# Substitutions in a minibinder against the cytochrome bc1 complex Rieske iron-sulfur subunit

Target, the cytochrome bc1 complex Rieske iron-sulfur subunit: MTVNTPDSAPAPTLSPFTRRTALAVGGLTVATVAAACGSDTTPTSTTPATGGSSAASGGTELAKVADIPDGGSLVVGQVLLARTGEAVVGHSVVCTHAGCPVQAAGANADCNCHGSQYNATTGAVLKGPATQPLAEVAVTVKDGAVLQA

Starting minibinder: SAREEIRRIVEREIRLDPDSERDVRANAATRFIRRLAARGELNMSSAMLKRINRMIAEVYPEVKAALQ

Computed backbone of the complex, before any changes:
């Protein structure tokens, strides 16, 4: 009953993060739970529809071109898309300074962790502390959709 | 020259997708922009980017006609 010790500050001394990372990686089934997989334990012959029913096409569709402002950018998952007219260029959202995800900011992309800023079309650094451009992600436009190659 | 480079890129994109001018122009622009960026030659003004798209639009029919 008297366990109401209100001390937020030190409580997670061992931070669940540290232990969870170790256990989650080694332990269980997180991989199996990567249920992101339509992966059955069977040879998968019975799952031909699992992926296909979703919209699997010859590449993963990231966005429609029309959804990206002309001259602007859009983040979809791990990809920053920049549009210029009908051209769409993709880059990783992983900030090259400390790995935080960038956010679309019009023609630019901003990393809010330490203030790096990038051109979304070229990936070039506009403002540090980052010193290297965003990694390229190959994309292709087909029938108004942006596909990750 | 930039125009000659664009012609080669457009030719390649037409060969990959001969039925869609829109897709060819979009993908050609992307490839050219990436090449300029890799060489440090891309000025990020919107005017430069629009000029690239305009040049591709001008080159496309020339290359299309040359390929039949």
């Amino acid at each position: 009953m008297t366990v109401n010790t209100p001390d937020s500050a030190p409580a997670p001394t061992l931070s669940p993060f540290t232990r969870r990372t170790a256990l989650a990686v080694g332990g269980l089934t997180v991989a199996t739970v990567a249920a992101a997989c339509g992966s059955d334990t069977t040879p998968t012959s019975t799952t031909p529809a699992t992926g296909g029913s979703s919209a699997a096409s010859g590449g993963t569709e990231l966005a429609k071109v029309a959804d990206i402002p002309d001259g602007g950018s859009l983040v979809v998952g791990q990809v920053l898309l920049a549009r210029t007219g009908e051209a769409v260029v993709g880059h990783s959202v992983v900030c090259t300074h400390a790995g935080c995800p960038v956010q679309a900011a019009g023609a630019n992309a901003d990393c809010n962790c330490h203030g790096s800023q990038y051109n979304a079309t070229t990936g070039a650094v506009l403002k540090g502390p980052a010193t290297q451009p965003l990694a390229e992600v190959a994309v292709t436009v087909k029938d108004g959709a942006v596909l990750q190659a | 020259s930039a125009r000659e480079e664009i012609r080669r890129i457009v030719e390649r994109e037409i060969r990959l997708d001969p039925d869609s001018e829109r897709d060819v122009r979009a993908n050609a622009a992307t490839r050219f922009i990436r090449r300029l960026a890799a060489r440090g030659e891309l000025n990020m003004s919107s005017a430069m980017l629009k000029r690239i798209n305009r040049m591709i639009a001008e080159v496309y029919p020339e290359v299309k006609a040359a390929l039949q």

All structures and binding effects were computed rather than measured, and should be read as predictions.

## Helix 2 and the target's strands

The first mutant combined Thr30Ile and Ala37Glu in binder helix 2 with Leu49Lys in helix 3. Thr30 had hydrogen-bonded to the backbone of target Val88 and rested against Val89, while Ala37 and Leu49 had touched target Thr122 and Thr84, respectively. For predicted binding, the combination was inconsequential, and the starting design remained the template. Ile30 traded the hydrogen bond for packing along target Ala87 to Val89, Lys49 hydrogen-bonded to target Thr121, and Glu37 sat near the like-charged target Glu136. Gains and losses may have cancelled.

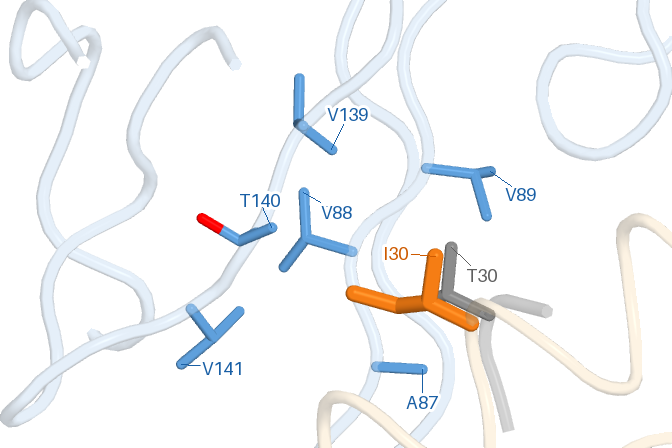
Thr30Ile near target Ala87, Val88 and Val89, with the old side chain in gray, the new one in orange and target residues in blue. Here and below, any dashes link polar atoms that lie close in one sampled model; the text follows the consensus of the predictions, so the two can differ.

Arg22Phe replaced a helix 2 residue that had formed a salt bridge with target Glu86. The consequence was stronger predicted binding, and this mutant became the template. Phe22 lay against target Val65, Glu86 and Val141, binder Arg25 took over the salt bridge, and binder Asp23 reached target Val141. The gain could have come from covering nonpolar surface, or simply from removing the arginine and letting its neighbors settle.

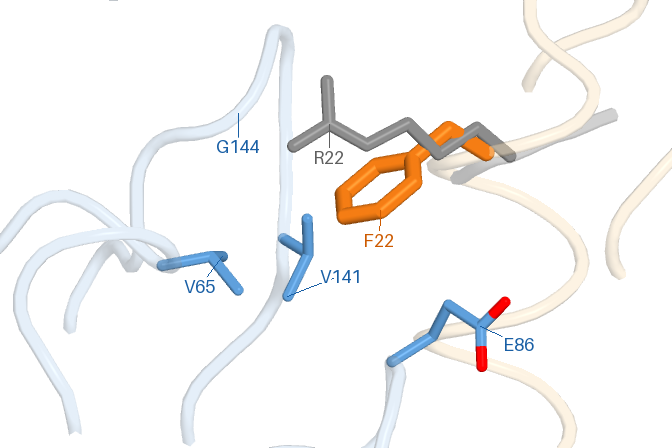
Arg22Phe beside target Val65, Glu86 and Val141.

Phe22Leu and Thr30Asp together altered that ring and the threonine bonded to the backbone of target Val88. With both, the binder was predicted to grip far worse and could not be placed reliably. A carboxylate beside target Val88 and Val89 would probably be costly to strip of water, although its effect was not separated from that of Leu22.

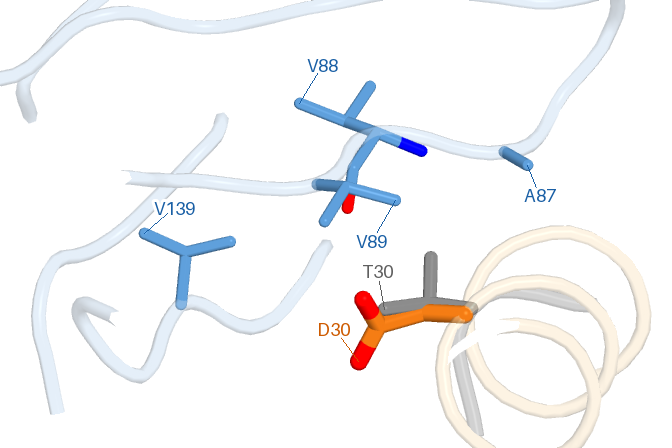
Thr30Asp laid onto the template's pose, near target Ala87, Val88 and Val89.

Asn27Arg changed a helix 2 residue that had hydrogen-bonded to target Thr140 and to the backbone of Val141. For modelled binding, it was severely harmful. No dependable pose emerged, which suggested that the short amide suited a close approach to the target strand that a long, charged arginine could not reproduce.

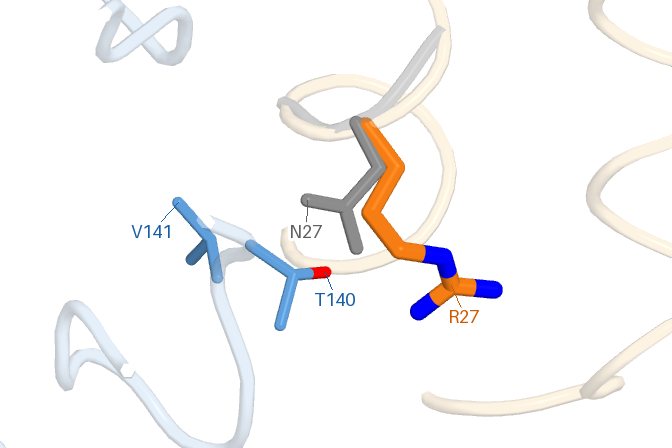
Asn27Arg beside target Thr140 and Val141.

## Helices 2 and 3 and the adjoining loops

Arg34Leu was paired with Leu49Phe. In the template, Arg34 on helix 2 had hydrogen-bonded to the backbone of target Val137, and Leu49 had lain against target Thr84 and Thr121. The computed result was weaker binding, and the pair was dropped. Leu34 touched target Val89, Phe49 kept only target Thr84, and binder Asn53 lost its bond to the Thr84 backbone. A leucine side chain cannot donate a hydrogen bond, and the larger ring may have shifted helix 3, so either could have contributed.

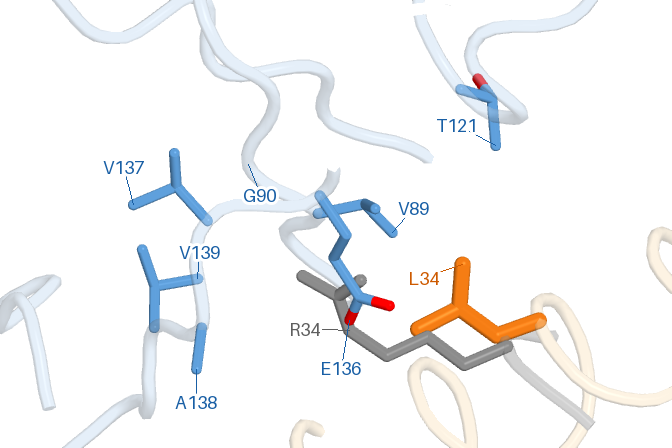
Arg34Leu among target Val89, Gly90, Glu136 and Val137.

Asp17Tyr, Thr30Ile and Asn53Leu replaced polar residues in a loop, helix 2 and helix 3. Asp17 had formed a salt bridge with target Lys142, while Thr30 and Asn53 had bonded to the target backbone at Val88 and Thr84. This binder was expected to hold on far less well, and its position was unresolved. Ile30 had been tolerated in another combination, so the joint loss of polar anchors was a plausible cause.

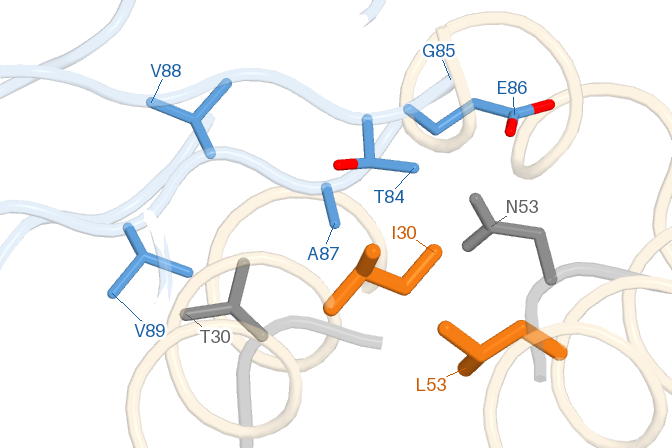
Thr30Ile and Asn53Leu laid onto the template's pose, along target Thr84 to Val89.

Ala37Val enlarged a helix 2 residue that had only grazed target Thr122. The substitution was beneficial for predicted binding and joined Phe22 in the template. Valine sat firmly against Thr122 with no other contact changing, so its extra methyl groups probably filled a small gap.

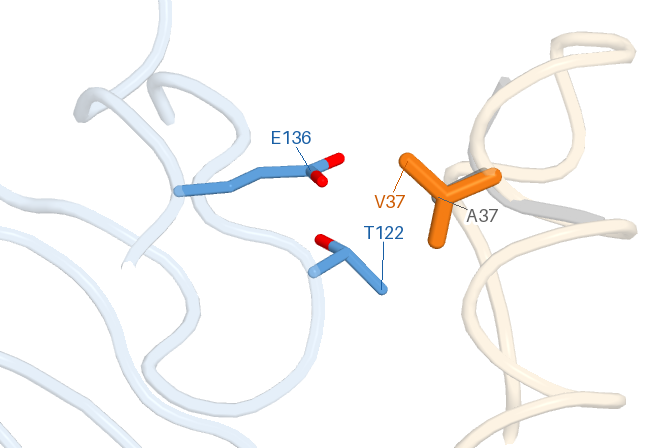
Ala37Val near target Thr122 and Glu136.

Arg25Tyr and Thr30Phe placed aromatic rings on helix 2, where Arg25 had paired with target Glu86 and Thr30 had met target Val88 and Val89. The predicted consequence was greatly weakened binding, with no credible pose. A phenyl ring may have been too bulky so close to the target strand, although loss of the salt bridge could also have mattered.

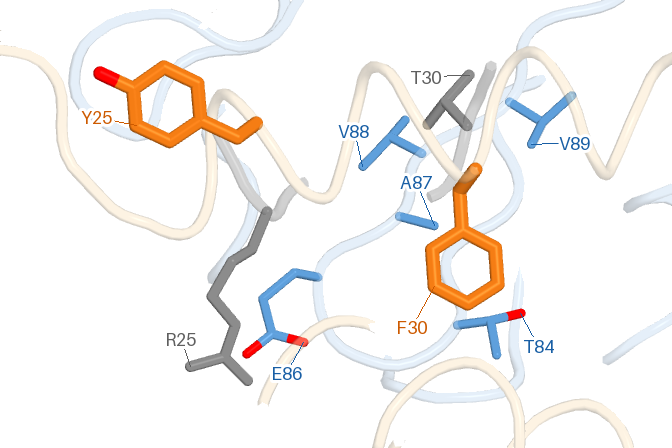
Thr30Phe and Arg25Tyr laid onto the template's pose, near target Glu86, Val88 and Val89.

## The binder's loops and the interface rim

Asp17Tyr and Leu42Lys changed loop residues that had formed a salt bridge with target Lys142 and touched target Ala124, respectively. With them, the binder gripped better in the model, and both were carried forward. Tyr17 only brushed target Thr140 and Val141, while Lys42 kept the Ala124 contact and hydrogen-bonded through its own backbone to target Thr122. The salt bridge thus appeared dispensable. A better-seated loop may have helped, but neither substitution was tested alone.

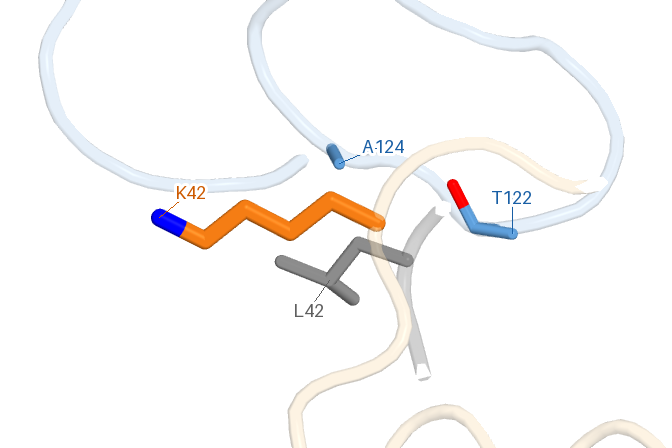
Leu42Lys beside target Thr122 and Ala124.

Met44Phe was combined with Arg51Glu. Loop residue Met44 had rested on target Thr122, whereas Arg51 in helix 3 had made no lasting target contact. For computed binding, the pair was harmful and was not kept. Phe44 still met Thr122, but binder Ile33 lost target Val89 and Thr121, and binder Leu49 also lost Thr121. The rigid ring may have disturbed nearby packing, though an effect of the charge reversal could not be excluded.

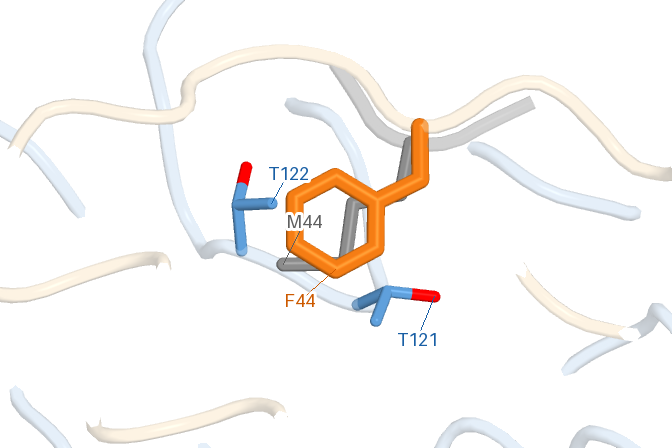
Met44Phe near target Thr121 and Thr122, with the old binder laid onto the new pose.

Met44Phe, at the same Thr122 contact, was next joined by Phe32Tyr and Ala38Lys, at helix 2 positions with no stable partner on the target. The result was much weaker predicted binding. Phe44 touched target Thr121 and Thr122, binder Leu49 again lost Thr121, and Tyr32 and Lys38 remained unengaged. These modest changes did not explain the size of the decline.

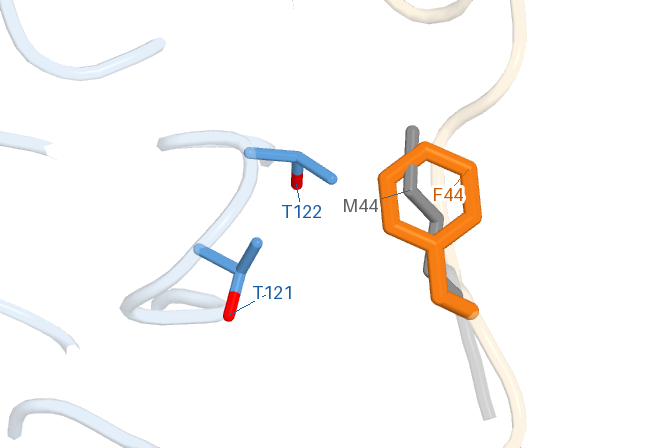
Met44Phe beside target Thr121 and Thr122.

Another mutant carried Leu16Lys in helix 1 with Phe22Ser and Ala38Lys. Of the old residues, only Phe22 had steadily touched the target, at Val65, Glu86 and Val141. This binder was predicted to grip better and became the template. None of the new side chains held a steady contact, but binder Asn53 gained a hydrogen bond to target Thr84, and binder Ala29 eased away from target Ala87. The contacts gave no clear reason for the gain. They did suggest that the earlier benefit at position 22 might have owed more to losing arginine than to adding a ring.

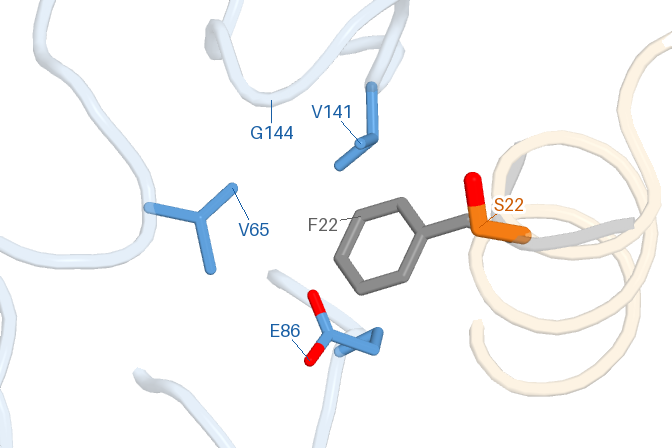
Phe22Ser near target Val65, Glu86 and Val141.

## Helix 2 and the target's flanking loops

Asp23Arg reversed the charge of a helix 2 residue that had lain against target Lys142 and hydrogen-bonded to the backbone of target Asp143, close to that residue's negative charge. For predicted binding, the reversal was very harmful, and no reliable pose was found. The backbone bond, perhaps with attraction to Lys142, apparently outweighed any repulsion between the aspartates.

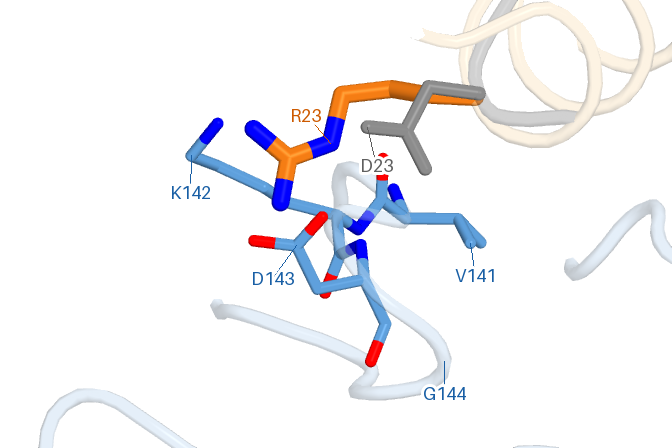
Asp23Arg laid onto the template's pose, near target Lys142 and Asp143.

Arg12Glu, at a helix 1 position without steady target contact, was tested with Met44Phe, where methionine had still touched target Thr122. The modelled consequence was weakened binding, so the template stood. Phe44 retained Thr122 and binder Thr30 gained target Val89, which did not account for the loss. Every mutant containing Phe44 had fared worse, hinting that flexible methionine fitted better, although that substitution was never isolated.

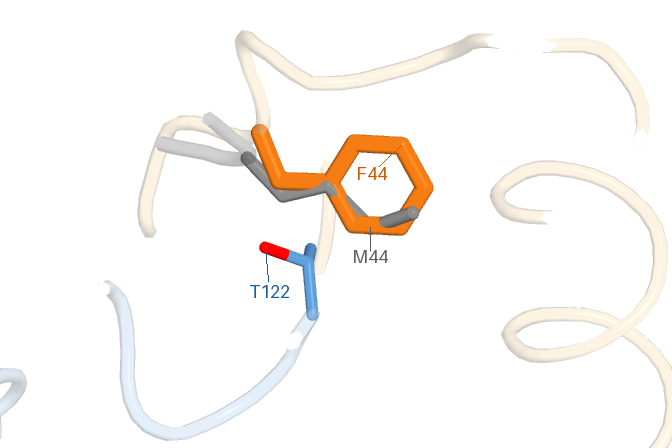
Met44Phe beside target Thr122.

Ala29Pro altered a helix 2 residue in only glancing contact with target Ala87. With proline, the predicted grip was about the same, and the template kept alanine. Pro29 pressed against Ala87, binder Asp23 formed a salt bridge with target Lys142, and binder Thr30 touched target Val89. The usual cost of proline within a helix may have offset these additions.

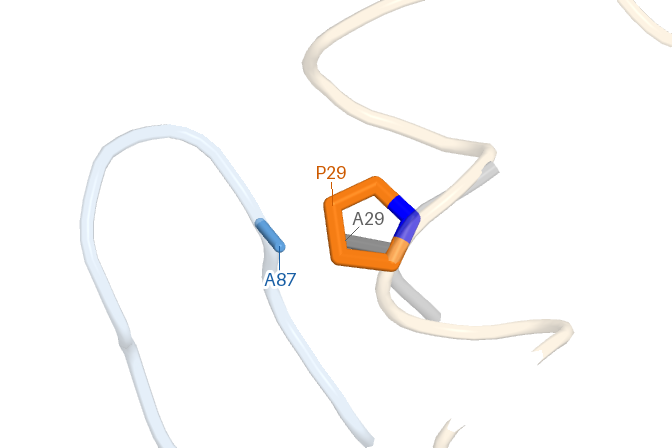
Ala29Pro beside target Ala87.

Asp23Tyr, Ala29Ser and Ile33Val were made together along helix 2. Asp23 had engaged target Lys142 and Asp143, Ala29 had skimmed target Ala87, and Ile33 had covered target Val89 and Thr121. The set was highly detrimental to computed binding and left the binder's placement uncertain. Loss of Asp23 was a likely contributor, given the arginine result, but reduced packing at position 33 may have added to it.

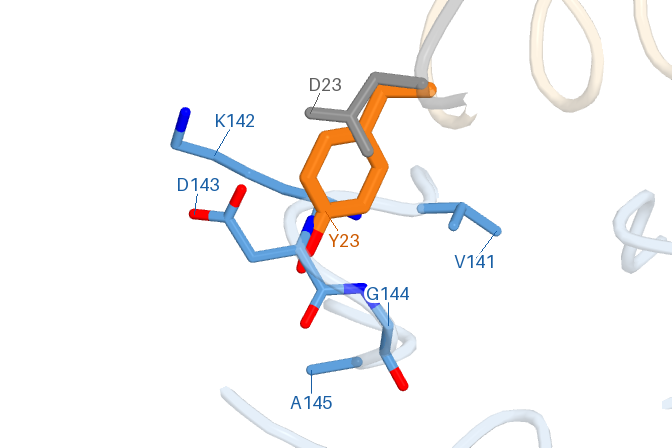
Asp23Tyr laid onto the template's pose, along target Val141 to Ala145.

Tyr17Ser was combined with Thr30Trp and Arg34Ser. Tyr17 had lightly touched target Thr140 and Val141, and Thr30 had bonded to the backbone of target Val88. Arg34 had formed a salt bridge with target Glu136 and hydrogen bonds to target His91 and the Gly90 and Val137 backbones. The consequence was far weaker predicted binding, without a trustworthy pose. Serine was probably too short to sustain that network, and tryptophan may have crowded the strand.

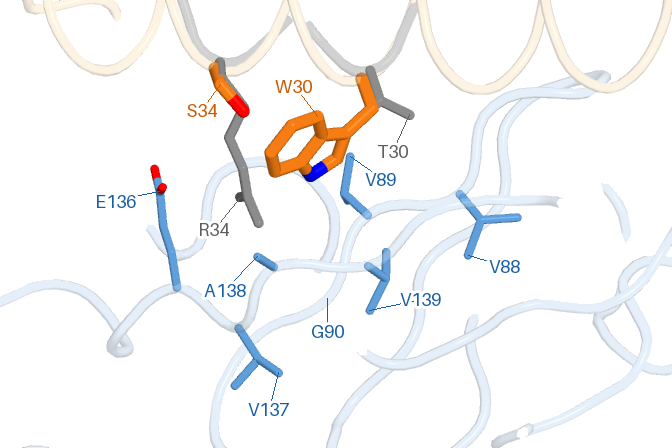
Arg34Ser and Thr30Trp near target Val88, Gly90, Glu136 and Val137.

Asp23Ile put a nonpolar side chain in place of the aspartate that met target Lys142 and the Asp143 backbone. With it, the binder was expected to grip far worse, and no settled pose was obtained. Because an uncharged replacement also fared badly, the likely problem was the loss of aspartate's own interactions and not merely arginine's positive charge.

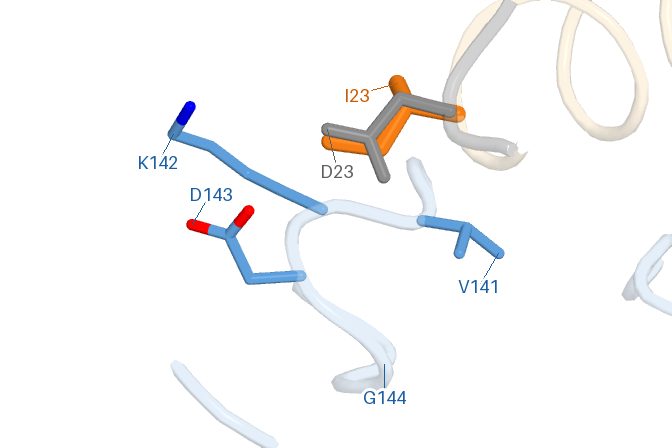
Asp23Ile laid onto the template's pose, near target Lys142 and Asp143.

## The interface as a whole

The best design was the template that arose from Leu16Lys, Phe22Ser and Ala38Lys. It differed from the start by Leu16Lys, Asp17Tyr, Arg22Ser, Ala37Val, Ala38Lys and Leu42Lys, and was predicted to bind far better, through a confidently modelled interface.

Final minibinder: SAREEIRRIVEREIRKYPDSESDVRANAATRFIRRLVKRGEKNMSSAMLKRINRMIAEVYPEVKAALQ

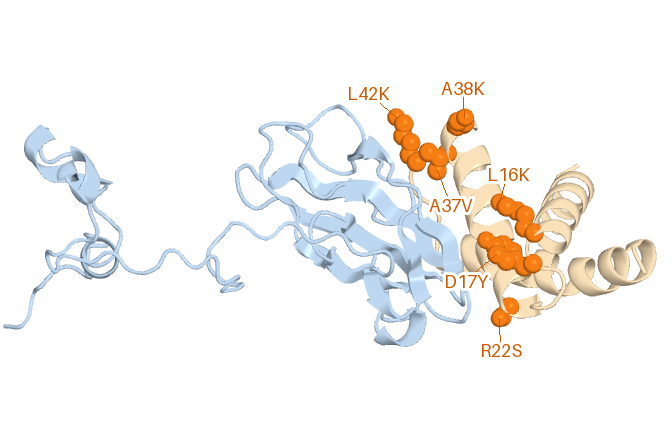
The whole final complex, with the target in pale blue, the binder in pale orange and side chains that differ from the start as orange spheres.

The predictions favored a helix whose polar side chains bonded to the target's backbone: binder Asp23 to target Asp143, Asn27 to Val141, Thr30 to Val88, and Arg34 to Gly90 and Val137. Short side chains suited the first three positions, whereas the long Arg34 also reached target His91 and Glu136. Binder Asn43 and Asn53 added hydrogen bonds to target Asn119 and Thr84, as did the Lys42 backbone to target Thr122.

Around these anchors, the models favored small to moderate nonpolar side chains: Ala26 against target Glu86 and Val141, Ile33 against target Val89 and Thr121, Val37 and Met44 against target Thr122, and Leu49 against target Thr84 and Thr121. Neither a salt bridge from binder position 17 nor a ring at 22 was required.

The predictions argued most directly against replacing binder Asp23 or putting arginine at 27. On the less certain evidence of combined substitutions, they also disfavored aspartate or aromatic residues at 30, removal of Arg34, and phenylalanine at 44.